# Nanobody variants against a flavodoxin-like domain

A broad, greasy tryptophan on a helix is the landmark of this site. Leucines, a valine and phenylalanines surround it, with a serine and a lysine in nearby loops. The target is a flavodoxin-like domain-containing protein from a Bacillota bacterium, and the binder is a nanobody. Every structure and every statement about binding here is a computed prediction, not a measurement.

Target sequence: MSCGVVYFSRDNNTKAGAEYLASVKYAVLVRLVEEKPCSFLGGVWKALFRKASRLTGRPWEEVRDCEELYLLTPVWAGSSTPAMNAFLQKADFTGKLVTIITFQADPNLSGSSKTHAQIKAAVEQKGGRVAAAYACHGGGLGVFAGKDYIEEQIMRILQQANNTD

Starting binder sequence: QVQLVESGGGLVQAGASLRLSCAASGSLLTAGDYIMGWYRQAPGKQRELVAAINTADDSTNYADSVKGRFTISRDRAKNMVYLQMNSLKPEDTAVYYCNFISYVRGRYYESWGQGTQVTVSS

Co-folded model of the target and the binder:
Amino acid sequence: MSCGVVYFSRDNNTKAGAEYLASVKYAVLVRLVEEKPCSFLGGVWKALFRKASRLTGRPWEEVRDCEELYLLTPVWAGSSTPAMNAFLQKADFTGKLVTIITFQADPNLSGSSKTHAQIKAAVEQKGGRVAAAYACHGGGLGVFAGKDYIEEQIMRILQQANNTD
Amino acid sequence: QVQLVESGGGLVQAGASLRLSCAASGSLLTAGDYIMGWYRQAPGKQRELVAAINTADDSTNYADSVKGRFTISRDRAKNMVYLQMNSLKPEDTAVYYCNFISYVRGRYYESWGQGTQVTVSS
């Protein structure tokens, strides 16, 4: 197994995408879990200023030997999440090819390119290469968008990458 | 749903002060705590966060470029957020936008004002 899927999810949209992707890619699936979950405002506050939270376990070790990584996160206030920031700060991406997938409630996907650039810069600073970055729509107004809708978006991404769809 | 209206922009000389105001209205203001902030966008640049205030504890934070010169504050009774801008520089020239973020009953809400122009001449 040389593929890993690393994700953070506060609702079920990013989680559903990550689970489907991992099943299709036969990937190690790693959920980022914060030691002390904070309130919504605390999480967004950290995201606005690019802070990192503390994570349980050592998720960067669970994917250490993967050659390919998928990083999945919601977009908060046009930025990456504190949990994903924590992973990015600790992981060594040397020798890894990384694909970024973001999820947001805004159907226009506002802020996705800024978030993609932030994550790409962090991956490259730690020795990795970013193959691509994709934005998905998921869960407008706190609604789970549905498994089929999310999986269709992941399938389109995999078809664009010309991999095992 | 929140509506935001900015005011207080204008043309001033370098070294002057301005105070921006953001009037908020709508049902989400009483539904819980929220974050309000000021962003700015200069011609040819991306919109950037300037300052924000978290109503849960009134904590504030600032972009490095404005620390010590700008102050964000609010009036809880009037649902107003202010940006006091002192020692203005030509580099502060931009359209300034008020922003509102909340997460109520599992839903993320974000609103923007239409913006107010600040121009600082040398």

Numbering is sequential along each chain. The landmark is the target's Trp45. In the starting model, the binder's Ile35 (CDR1) sits against the target's Leu41, Val44, Trp45 and Leu48. Leu49, from the framework, covers Leu48 and Phe49. In CDR2, Ala52 and Asn61 both rest on Trp45 and Phe49, while Asn54 meets Trp45 alone. In CDR3, Ile101 touches Val44, Tyr103 and Tyr108 lie on Phe40, and Arg107 reaches Leu141.

## 1. Y34W/N61T/R107S

The binder's Asn61 rests on the target's Trp45 and Phe49, Arg107 on Leu141, and Tyr34 only grazes Leu41. With Y34W/N61T/R107S, the overall complex seems much more loosely bound in the prediction, so the parent sequence stays. The model finds no dependable placement for the new side chains. Serine is far shorter than arginine, so lost reach toward Leu141 may contribute, but three mutations changed together.

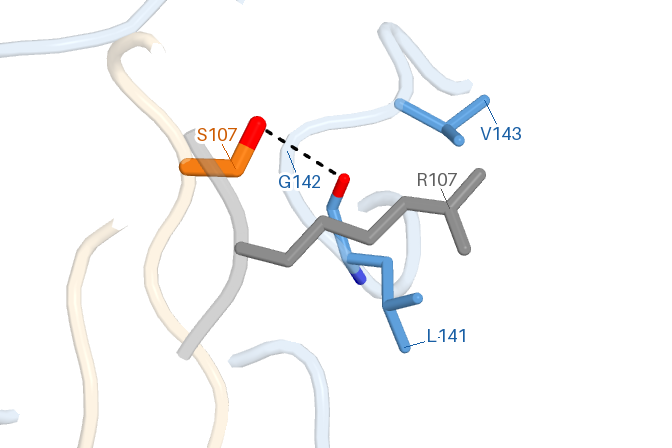
Close-up of R107S: old side chain gray, new one orange, and the target's Leu141, Gly142 and Val143 blue. The close-ups each come from a single predicted structure, whose polar contacts are dashed; the text goes by what most predictions agree on, which may be fewer bonds.

## 2. S59Y/S102Y/G106Y

Three small residues become tyrosine. The binder's Ser59 brushes the target's Trp45, Gly106 brushes Gly142, and Ser102 has no lasting contact. With S59Y/S102Y/G106Y, this binder is predicted to grip the target worse, and the parent sequence is kept. The new contacts cannot be read with confidence. Added bulk at 59 or 106 may crowd the interface.

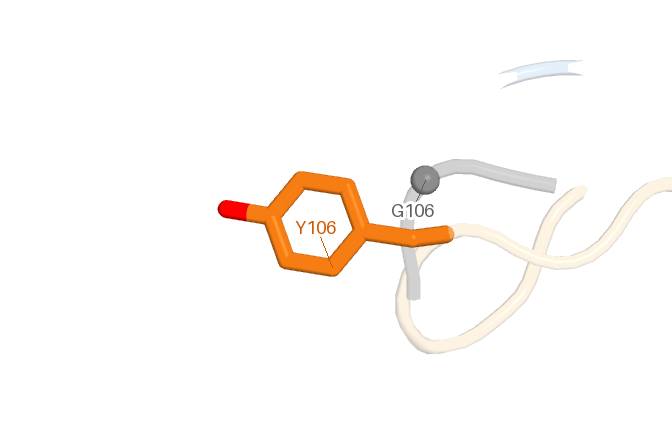
Close-up of G106Y, where no target residue is close enough to be drawn.

## 3. N54Y/Y103L/Y108L

The binder's Asn54 touches the target's Trp45, while Tyr103 and Tyr108 both lie on Phe40. Basically, N54Y/Y103L/Y108L pushes predicted binding upward, and this variant becomes the parent sequence. Tyr54 now meets Leu41, Gly42 and Trp45, with hydrogen bonds to Ser39 and to the backbone of Gly42. Leu103 stays on Phe40, Leu108 moves to Leu141, and the unchanged Ser59 gains a hydrogen bond to Trp45. Tyrosine's larger, partly polar ring probably helps at 54, though the two leucines may share the credit.

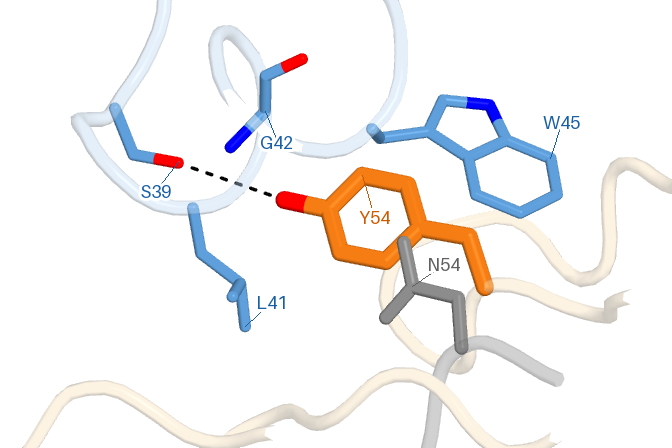
Close-up of N54Y with the target's Ser39, Leu41, Gly42 and Trp45.

## 4. T55S/R105K/E110R

None of the binder's Thr55, Arg105 and Glu110 has a steady contact with the target. Following T55S/R105K/E110R, the binder–target complex shows improved predicted binding, and the variant is carried forward. Ser55 and Lys105 still make no steady contact, and Arg110 only skims the target's Ala77. The contacts do not explain the gain.

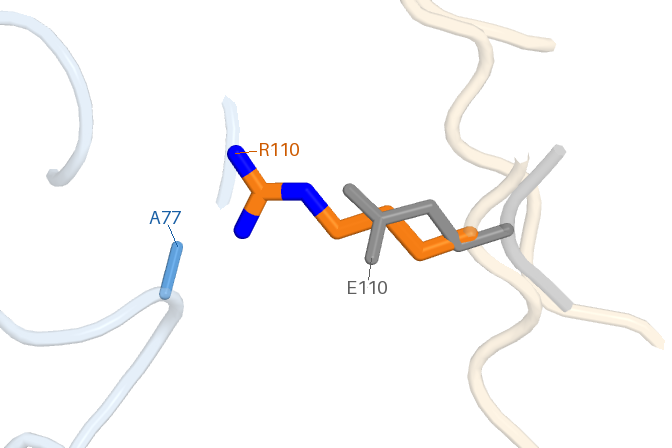
Close-up of E110R with the target's Ala77.

## 5. Y54E/N61R/S102N

The binder's Tyr54 holds the target's Leu41, Gly42 and Trp45 and hydrogen-bonds to Ser39 and the Gly42 backbone. Asn61 covers Trp45 and Phe49, and Ser102 grazes Leu41. Status of Y54E/N61R/S102N: predicted affinity strongly diminished versus the parent sequence, which is retained. No reliable pose emerges to show what replaces those contacts. Arg61 would bring positive charge toward the target's Lys51, a plausible source of repulsion, but its share cannot be separated.

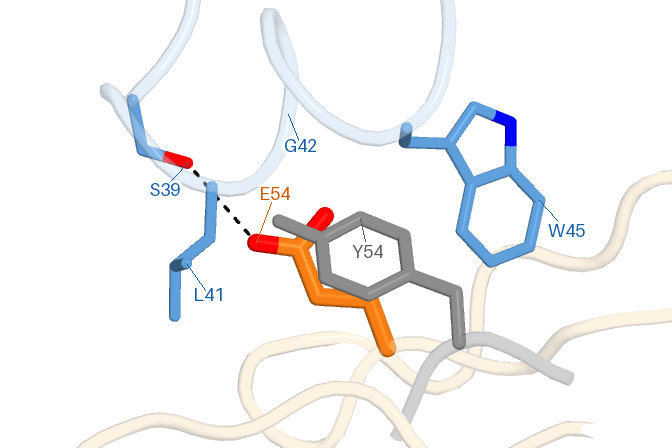
Close-up of Y54E with the target's Ser39, Leu41, Gly42 and Trp45.

## 6. T60V/I101V/S102R

All three positions make light contacts: the binder's Thr60 with the target's Trp45, Ile101 with Leu41 and Leu48, and Ser102 with Leu41. Once T60V/I101V/S102R is made, the binder is predicted to grip the target about as tightly as the parent sequence does, and the parent sequence is not replaced. Val60 still brushes Trp45, and Val101 and Arg102 brush Leu41, though Val101 gives up Leu48. These positions probably lie at the margin of the interface, where such changes cost little.

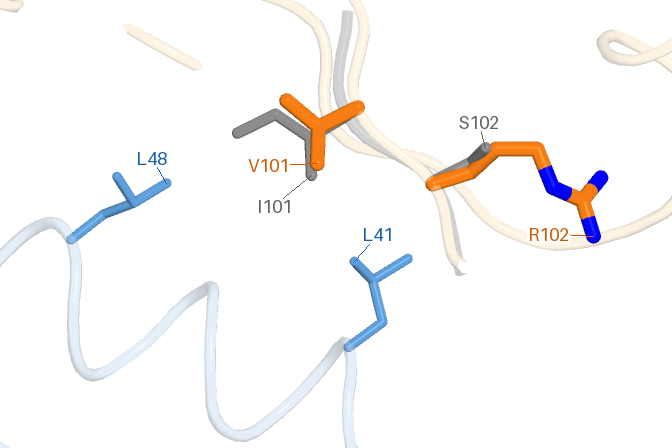
Close-up of I101V and S102R with the target's Leu41 and Leu48.

## 7. Y34L/I35L/Y54I/L103P

The binder's Ile35 spans the target's Leu41, Val44, Trp45 and Leu48. Tyr54 has its contacts and hydrogen bonds around Gly42, Leu103 covers Phe40 and Leu141, and Tyr34 grazes Leu41. With Y34L/I35L/Y54I/L103P, the overall complex seems far more loosely bound in the prediction, and the parent sequence stands. Leu34 and Leu35 keep the old contacts, and Asp33 gains Leu41. Ile54 keeps only Leu41 and Trp45, Pro103 shifts to Leu41, and Ser59 loses its hydrogen bond to Trp45. Proline is smaller and stiffer than leucine, so the loss of Phe40 and Leu141 may be part of the cost.

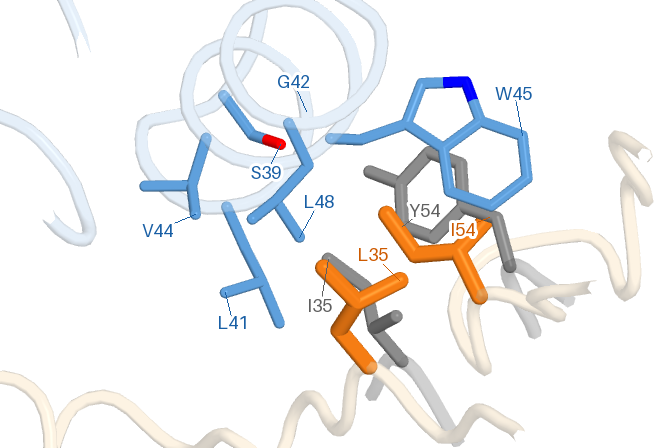
Close-up of I35L and Y54I with the target's Ser39, Leu41, Gly42, Val44, Trp45 and Leu48.

## 8. I35M/I53V/Y54W

This variant changes the binder's Ile35, at the center of the helix contact, and Tyr54, which bonds to the target's Ser39 and Gly42. It also changes Ile53, which lightly meets Trp45. With I35M/I53V/Y54W, this binder is predicted to grip the target far worse, and the parent sequence remains. The modelled placement is too uncertain to give new contacts. Tryptophan is bulkier than tyrosine and may fit poorly at 54, but the mutations are not separated.

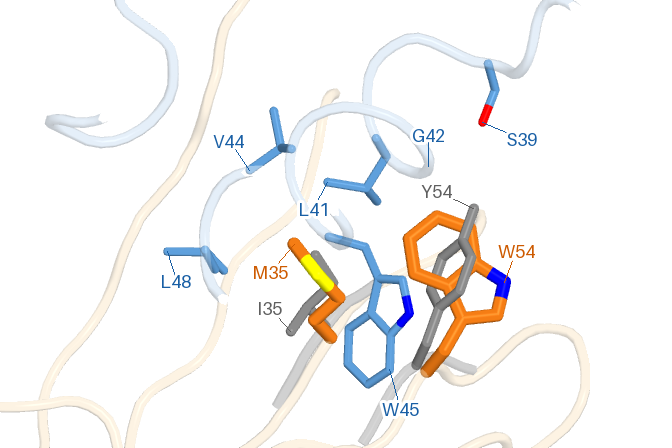
Close-up of I35M and Y54W with the target's Ser39, Leu41, Gly42, Val44, Trp45 and Leu48.

## 9. A52I/S59F/I101K

The binder's Ala52 rests on the target's Trp45 and Phe49, Ser59 hydrogen-bonds to Trp45, and Ile101 grazes Leu41 and Leu48. Basically, A52I/S59F/I101K pushes predicted binding sharply downward, and the parent sequence is unchanged. Where the new side chains settle is unclear. Isoleucine is much larger than alanine and may crowd the space beside Trp45, one possible cause among three.

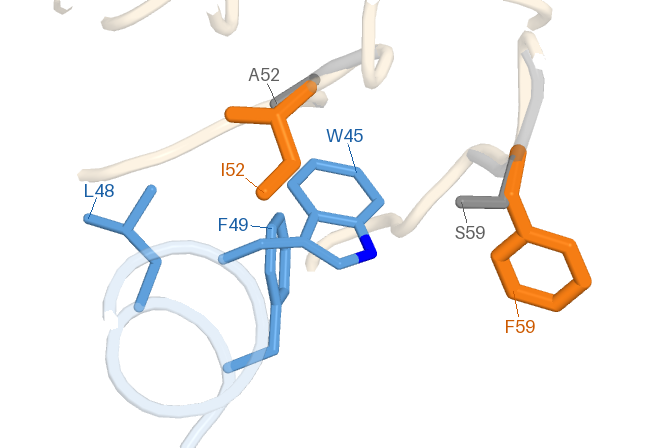
Close-up of S59F and A52I, with the variant laid onto the earlier design's pose, beside the target's Trp45, Leu48 and Phe49.

## 10. A31S/G32S/T60S/N61D

The binder's Ala31 and Gly32 have no steady contact with the target. Thr60 brushes Trp45, and Asn61 covers Trp45 and Phe49. Following A31S/G32S/T60S/N61D, the binder–target complex shows improved predicted binding, and this variant becomes the parent sequence. Asp61 keeps both aromatic contacts and adds a salt bridge with the target's Lys51. The three serines bring no new contact, and Leu103 loses Leu141. The pairing of opposite charges probably helps, though no variant isolates it.

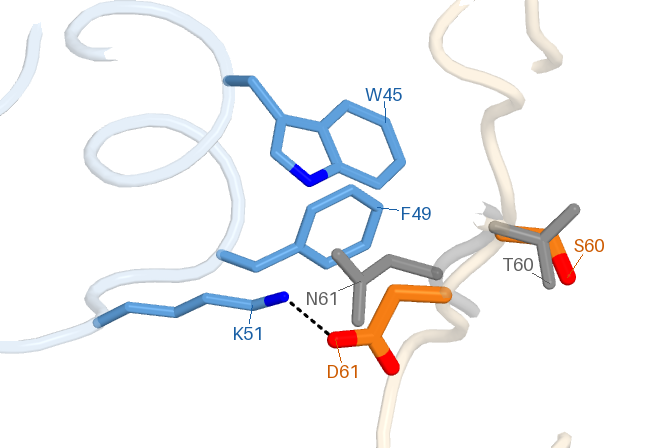
Close-up of N61D and T60S with the target's Trp45, Phe49 and Lys51.

## 11. I35S/S60Y/I101Y

The binder's Ile35 lies across the target's Leu41, Val44, Trp45 and Leu48, while Ser60 brushes Trp45 and Ile101 brushes Leu41 and Leu48. Status of I35S/S60Y/I101Y: predicted affinity heavily diminished versus the parent sequence, which is kept. The model does not settle on a trustworthy arrangement. Serine is small and polar, so it probably cannot replace isoleucine's greasy surface at 35, though the two tyrosines may also matter.

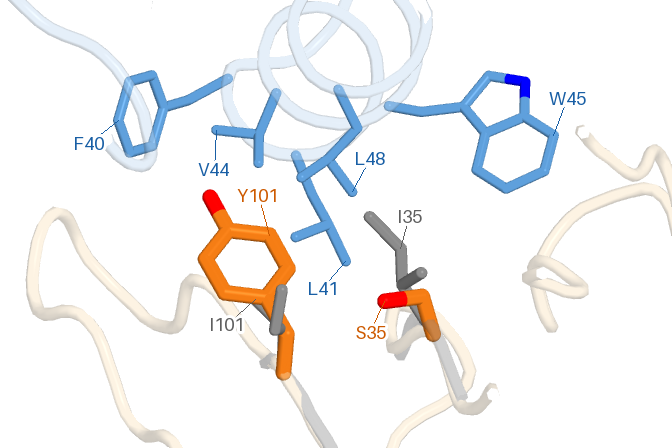
Close-up of I35S and I101Y, with the variant laid onto the earlier design's pose, beside the target's Phe40, Leu41, Val44, Trp45 and Leu48.

## 12. I35V/Y54W/D61M

The binder's Ile35 touches four helix residues of the target, Tyr54 hydrogen-bonds to the Gly42 backbone, and Asp61 pairs with Lys51. Once I35V/Y54W/D61M is made, the binder is predicted to grip the target far more loosely than the parent sequence does, so the parent sequence stays. Val35 keeps Leu41 and Trp45 but loses Val44 and Leu48. Trp54 keeps its neighbors without the hydrogen bond, Met61 touches Trp45, Phe49 and Lys51, and Asp33 gains Leu41. Methionine has no charge to pair with Lys51, a likely part of the loss.

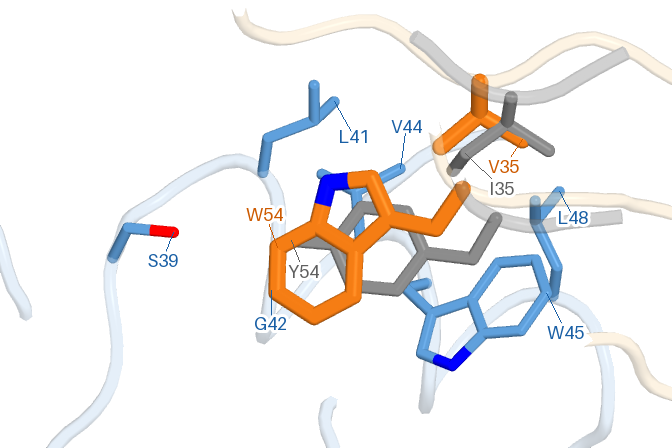
Close-up of Y54W and I35V with the target's Ser39, Leu41, Gly42, Val44, Trp45 and Leu48.

## 13. S60I/D61V/R107I

The binder's Asp61 covers the target's Trp45 and Phe49 and pairs with Lys51. Ser60 brushes Trp45, and Arg107 brushes Leu141. With S60I/D61V/R107I, the overall complex seems much more loosely bound in the prediction, and the parent sequence is retained. Val61 keeps the aromatic contacts but not the salt bridge, Ile60 still brushes Trp45, and Ile107 has no steady contact. Elsewhere, Ile35 loses Val44 and Leu48, Leu49 loses Leu48, and Ser59 gains Trp45. The missing charge at 61 may contribute to this wider loosening.

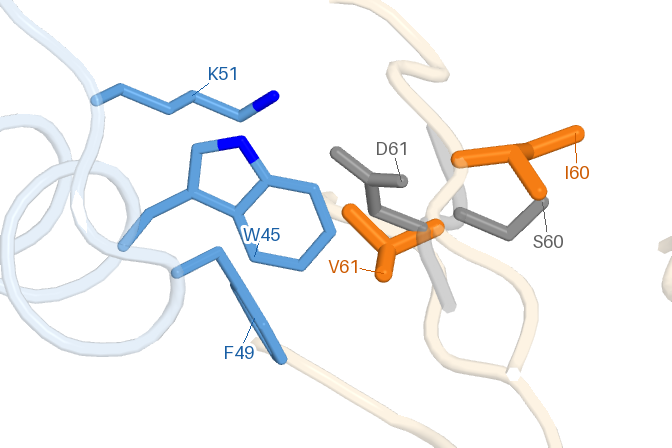
Close-up of D61V and S60I with the target's Trp45, Phe49 and Lys51.

## 14. I35L/I53Y/Y54T

The binder's Ile35 and Tyr54 both make broad contacts with the target's helix, and Ile53 lightly meets Trp45. With I35L/I53Y/Y54T, this binder is predicted to grip the target worse, and the parent sequence holds. Leu35 loses Leu48, Tyr53 still only brushes Trp45, and Thr54 keeps Trp45 alone. Asp33 gains Leu41 and a hydrogen bond to Ser39, while Ala52 trades its packing against Trp45 for a backbone hydrogen bond. Threonine is much smaller than tyrosine, which probably explains the reduced contact at 54.

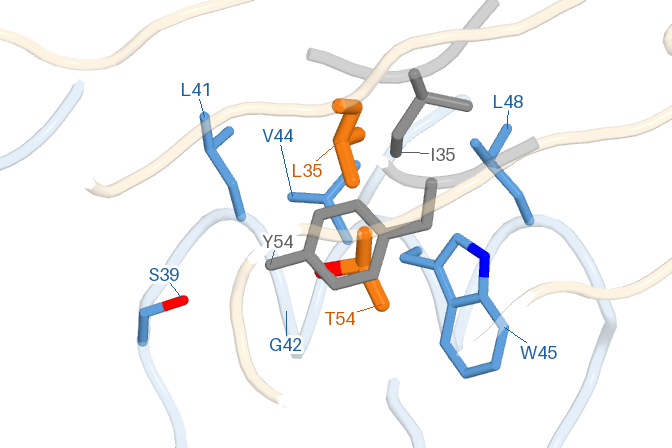
Close-up of I35L and Y54T with the target's Ser39, Leu41, Gly42, Val44, Trp45 and Leu48.

## 15. Y54K/G106Y/R110K

The binder's Tyr54 holds the target's Leu41, Gly42 and Trp45, while Gly106 grazes Leu141 and Arg110 grazes Leu48. Basically, Y54K/G106Y/R110K pushes predicted binding downward, and the parent sequence is kept. Lys54 retains only Trp45, Tyr106 still grazes Leu141, Lys110 has no steady contact, and Ile35 loses Val44. A charged lysine probably suits the greasy surface around Leu41 less well than tyrosine does.

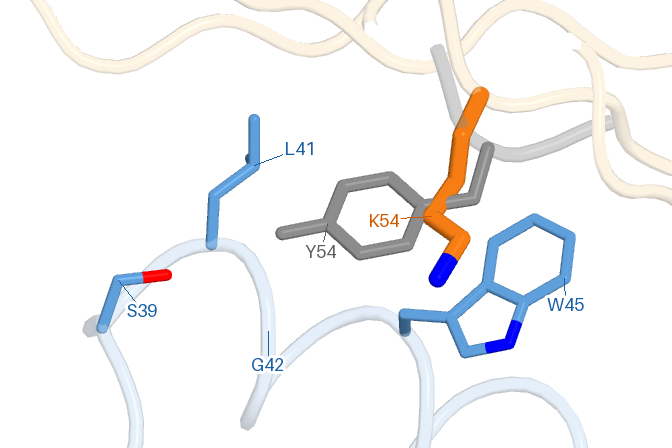
Close-up of Y54K with the target's Ser39, Leu41, Gly42 and Trp45.

## 16. Y34W/S60A/L108N/R110G

All four positions touch the target lightly: the binder's Tyr34 at Leu41, Ser60 at Trp45, Leu108 at Phe40, Leu41 and Val44, and Arg110 at Leu48. Following Y34W/S60A/L108N/R110G, the binder–target complex shows severely impaired predicted binding, and the parent sequence remains. No new contact can be assigned with confidence. Polar asparagine is a poor match for the greasy neighbors of Leu108, but that is only one candidate among four.

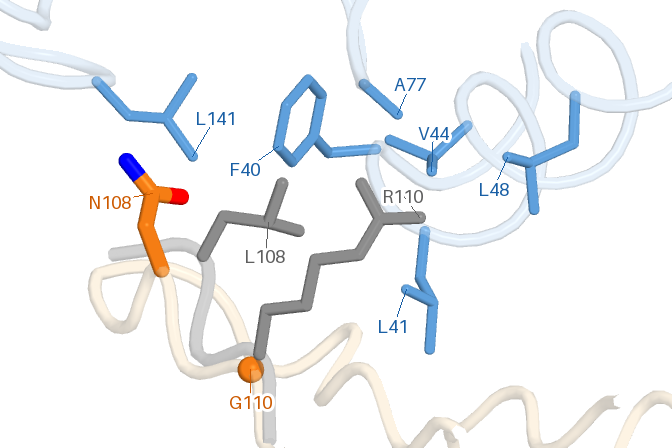
Close-up of L108N and R110G, with the variant laid onto the earlier design's pose, beside the target's Phe40, Leu41, Val44, Leu48, Ala77 and Leu141.

## 17. Y54L/S102G/R110L

The binder's Tyr54 meets the target's Leu41, Gly42 and Trp45 and hydrogen-bonds to the Gly42 backbone. Ser102 grazes Leu41, and Arg110 grazes Leu48. Status of Y54L/S102G/R110L: predicted affinity retained from the parent sequence, which is not replaced. Leu54 keeps all three neighbors without the hydrogen bond, Gly102 still grazes Leu41, and Leu110 has no steady contact. Ser59 gains Trp45 and Leu103 gains Leu41, while Ala52 loses Trp45. Leucine's greasy bulk probably makes up for much of what tyrosine provided.

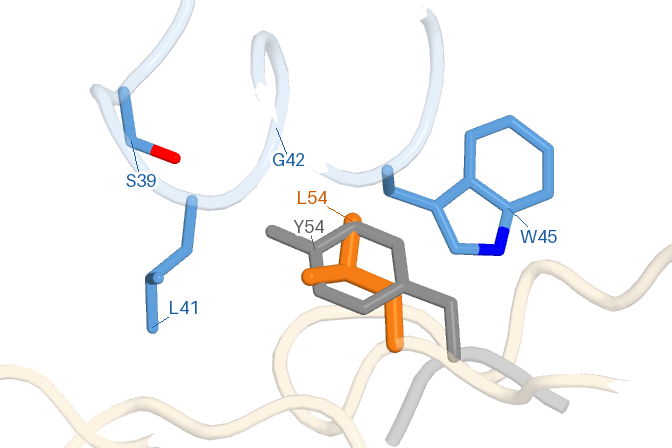
Close-up of Y54L with the target's Ser39, Leu41, Gly42 and Trp45.

## 18. D33S/Y34E/I101H

The binder's Asp33 and Tyr34 graze the target's Leu41, and Ile101 grazes Leu41 and Leu48. Once D33S/Y34E/I101H is made, the binder is predicted to grip the target far more loosely than the parent sequence does, and the parent sequence stays. Ser33, Glu34 and His101 all still graze Leu41, and only Leu48 is lost. So small a change in contacts does not explain so large a drop.

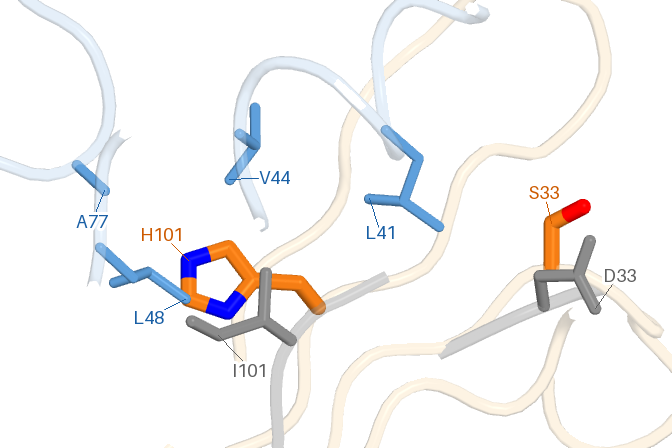
Close-up of I101H and D33S with the target's Leu41, Val44, Leu48 and Ala77.

## The best design

The overall best is the variant from section 10, which also carries the mutations from sections 3 and 4. It is predicted to bind far better than the starting design.

Final binder sequence: QVQLVESGGGLVQAGASLRLSCAASGSLLTSSDYIMGWYRQAPGKQRELVAAIYSADDSSDYADSVKGRFTISRDRAKNMVYLQMNSLKPEDTAVYYCNFISLVKGRLYRSWGQGTQVTVSS

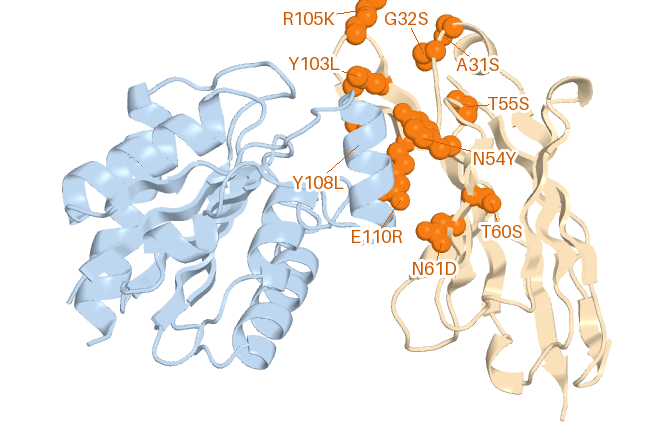
The whole final complex, target pale blue and binder pale orange, with the side chains that differ from the start shown as orange spheres.

## What this target wants from a binder

The predictions favor a greasy core over the target's Trp45 helix, with a negative charge placed to meet Lys51. At 35, isoleucine is the best residue seen: leucine, methionine, valine and serine appear only in losing variants, always alongside other mutations. Leu49 and Ala52 complete the core. Leu49 was never changed, and the one larger residue tried at 52 came in a much weaker variant.

Position 54 favors a sizeable side chain that covers Leu41, Gly42 and Trp45. Tyrosine does this well and leucine seems to hold level, so the hydrogen bond may not be essential. Charged residues, threonine, isoleucine and tryptophan all appear in weaker variants. At 61, aspartate is favored for touching Trp45 and Phe49 while pairing with Lys51. Arginine and uncharged replacements fared badly in combination.

In CDR3, leucine at 103 and 108 belongs to the best design, while proline and asparagine there coincide with large losses. Position 102 tolerates arginine or glycine, and 110 tolerates leucine, in variants that hold level. It seems wise to avoid bulky aromatics at 59, tyrosine at 106, and polar or charged residues at 101, though none of these was tested alone.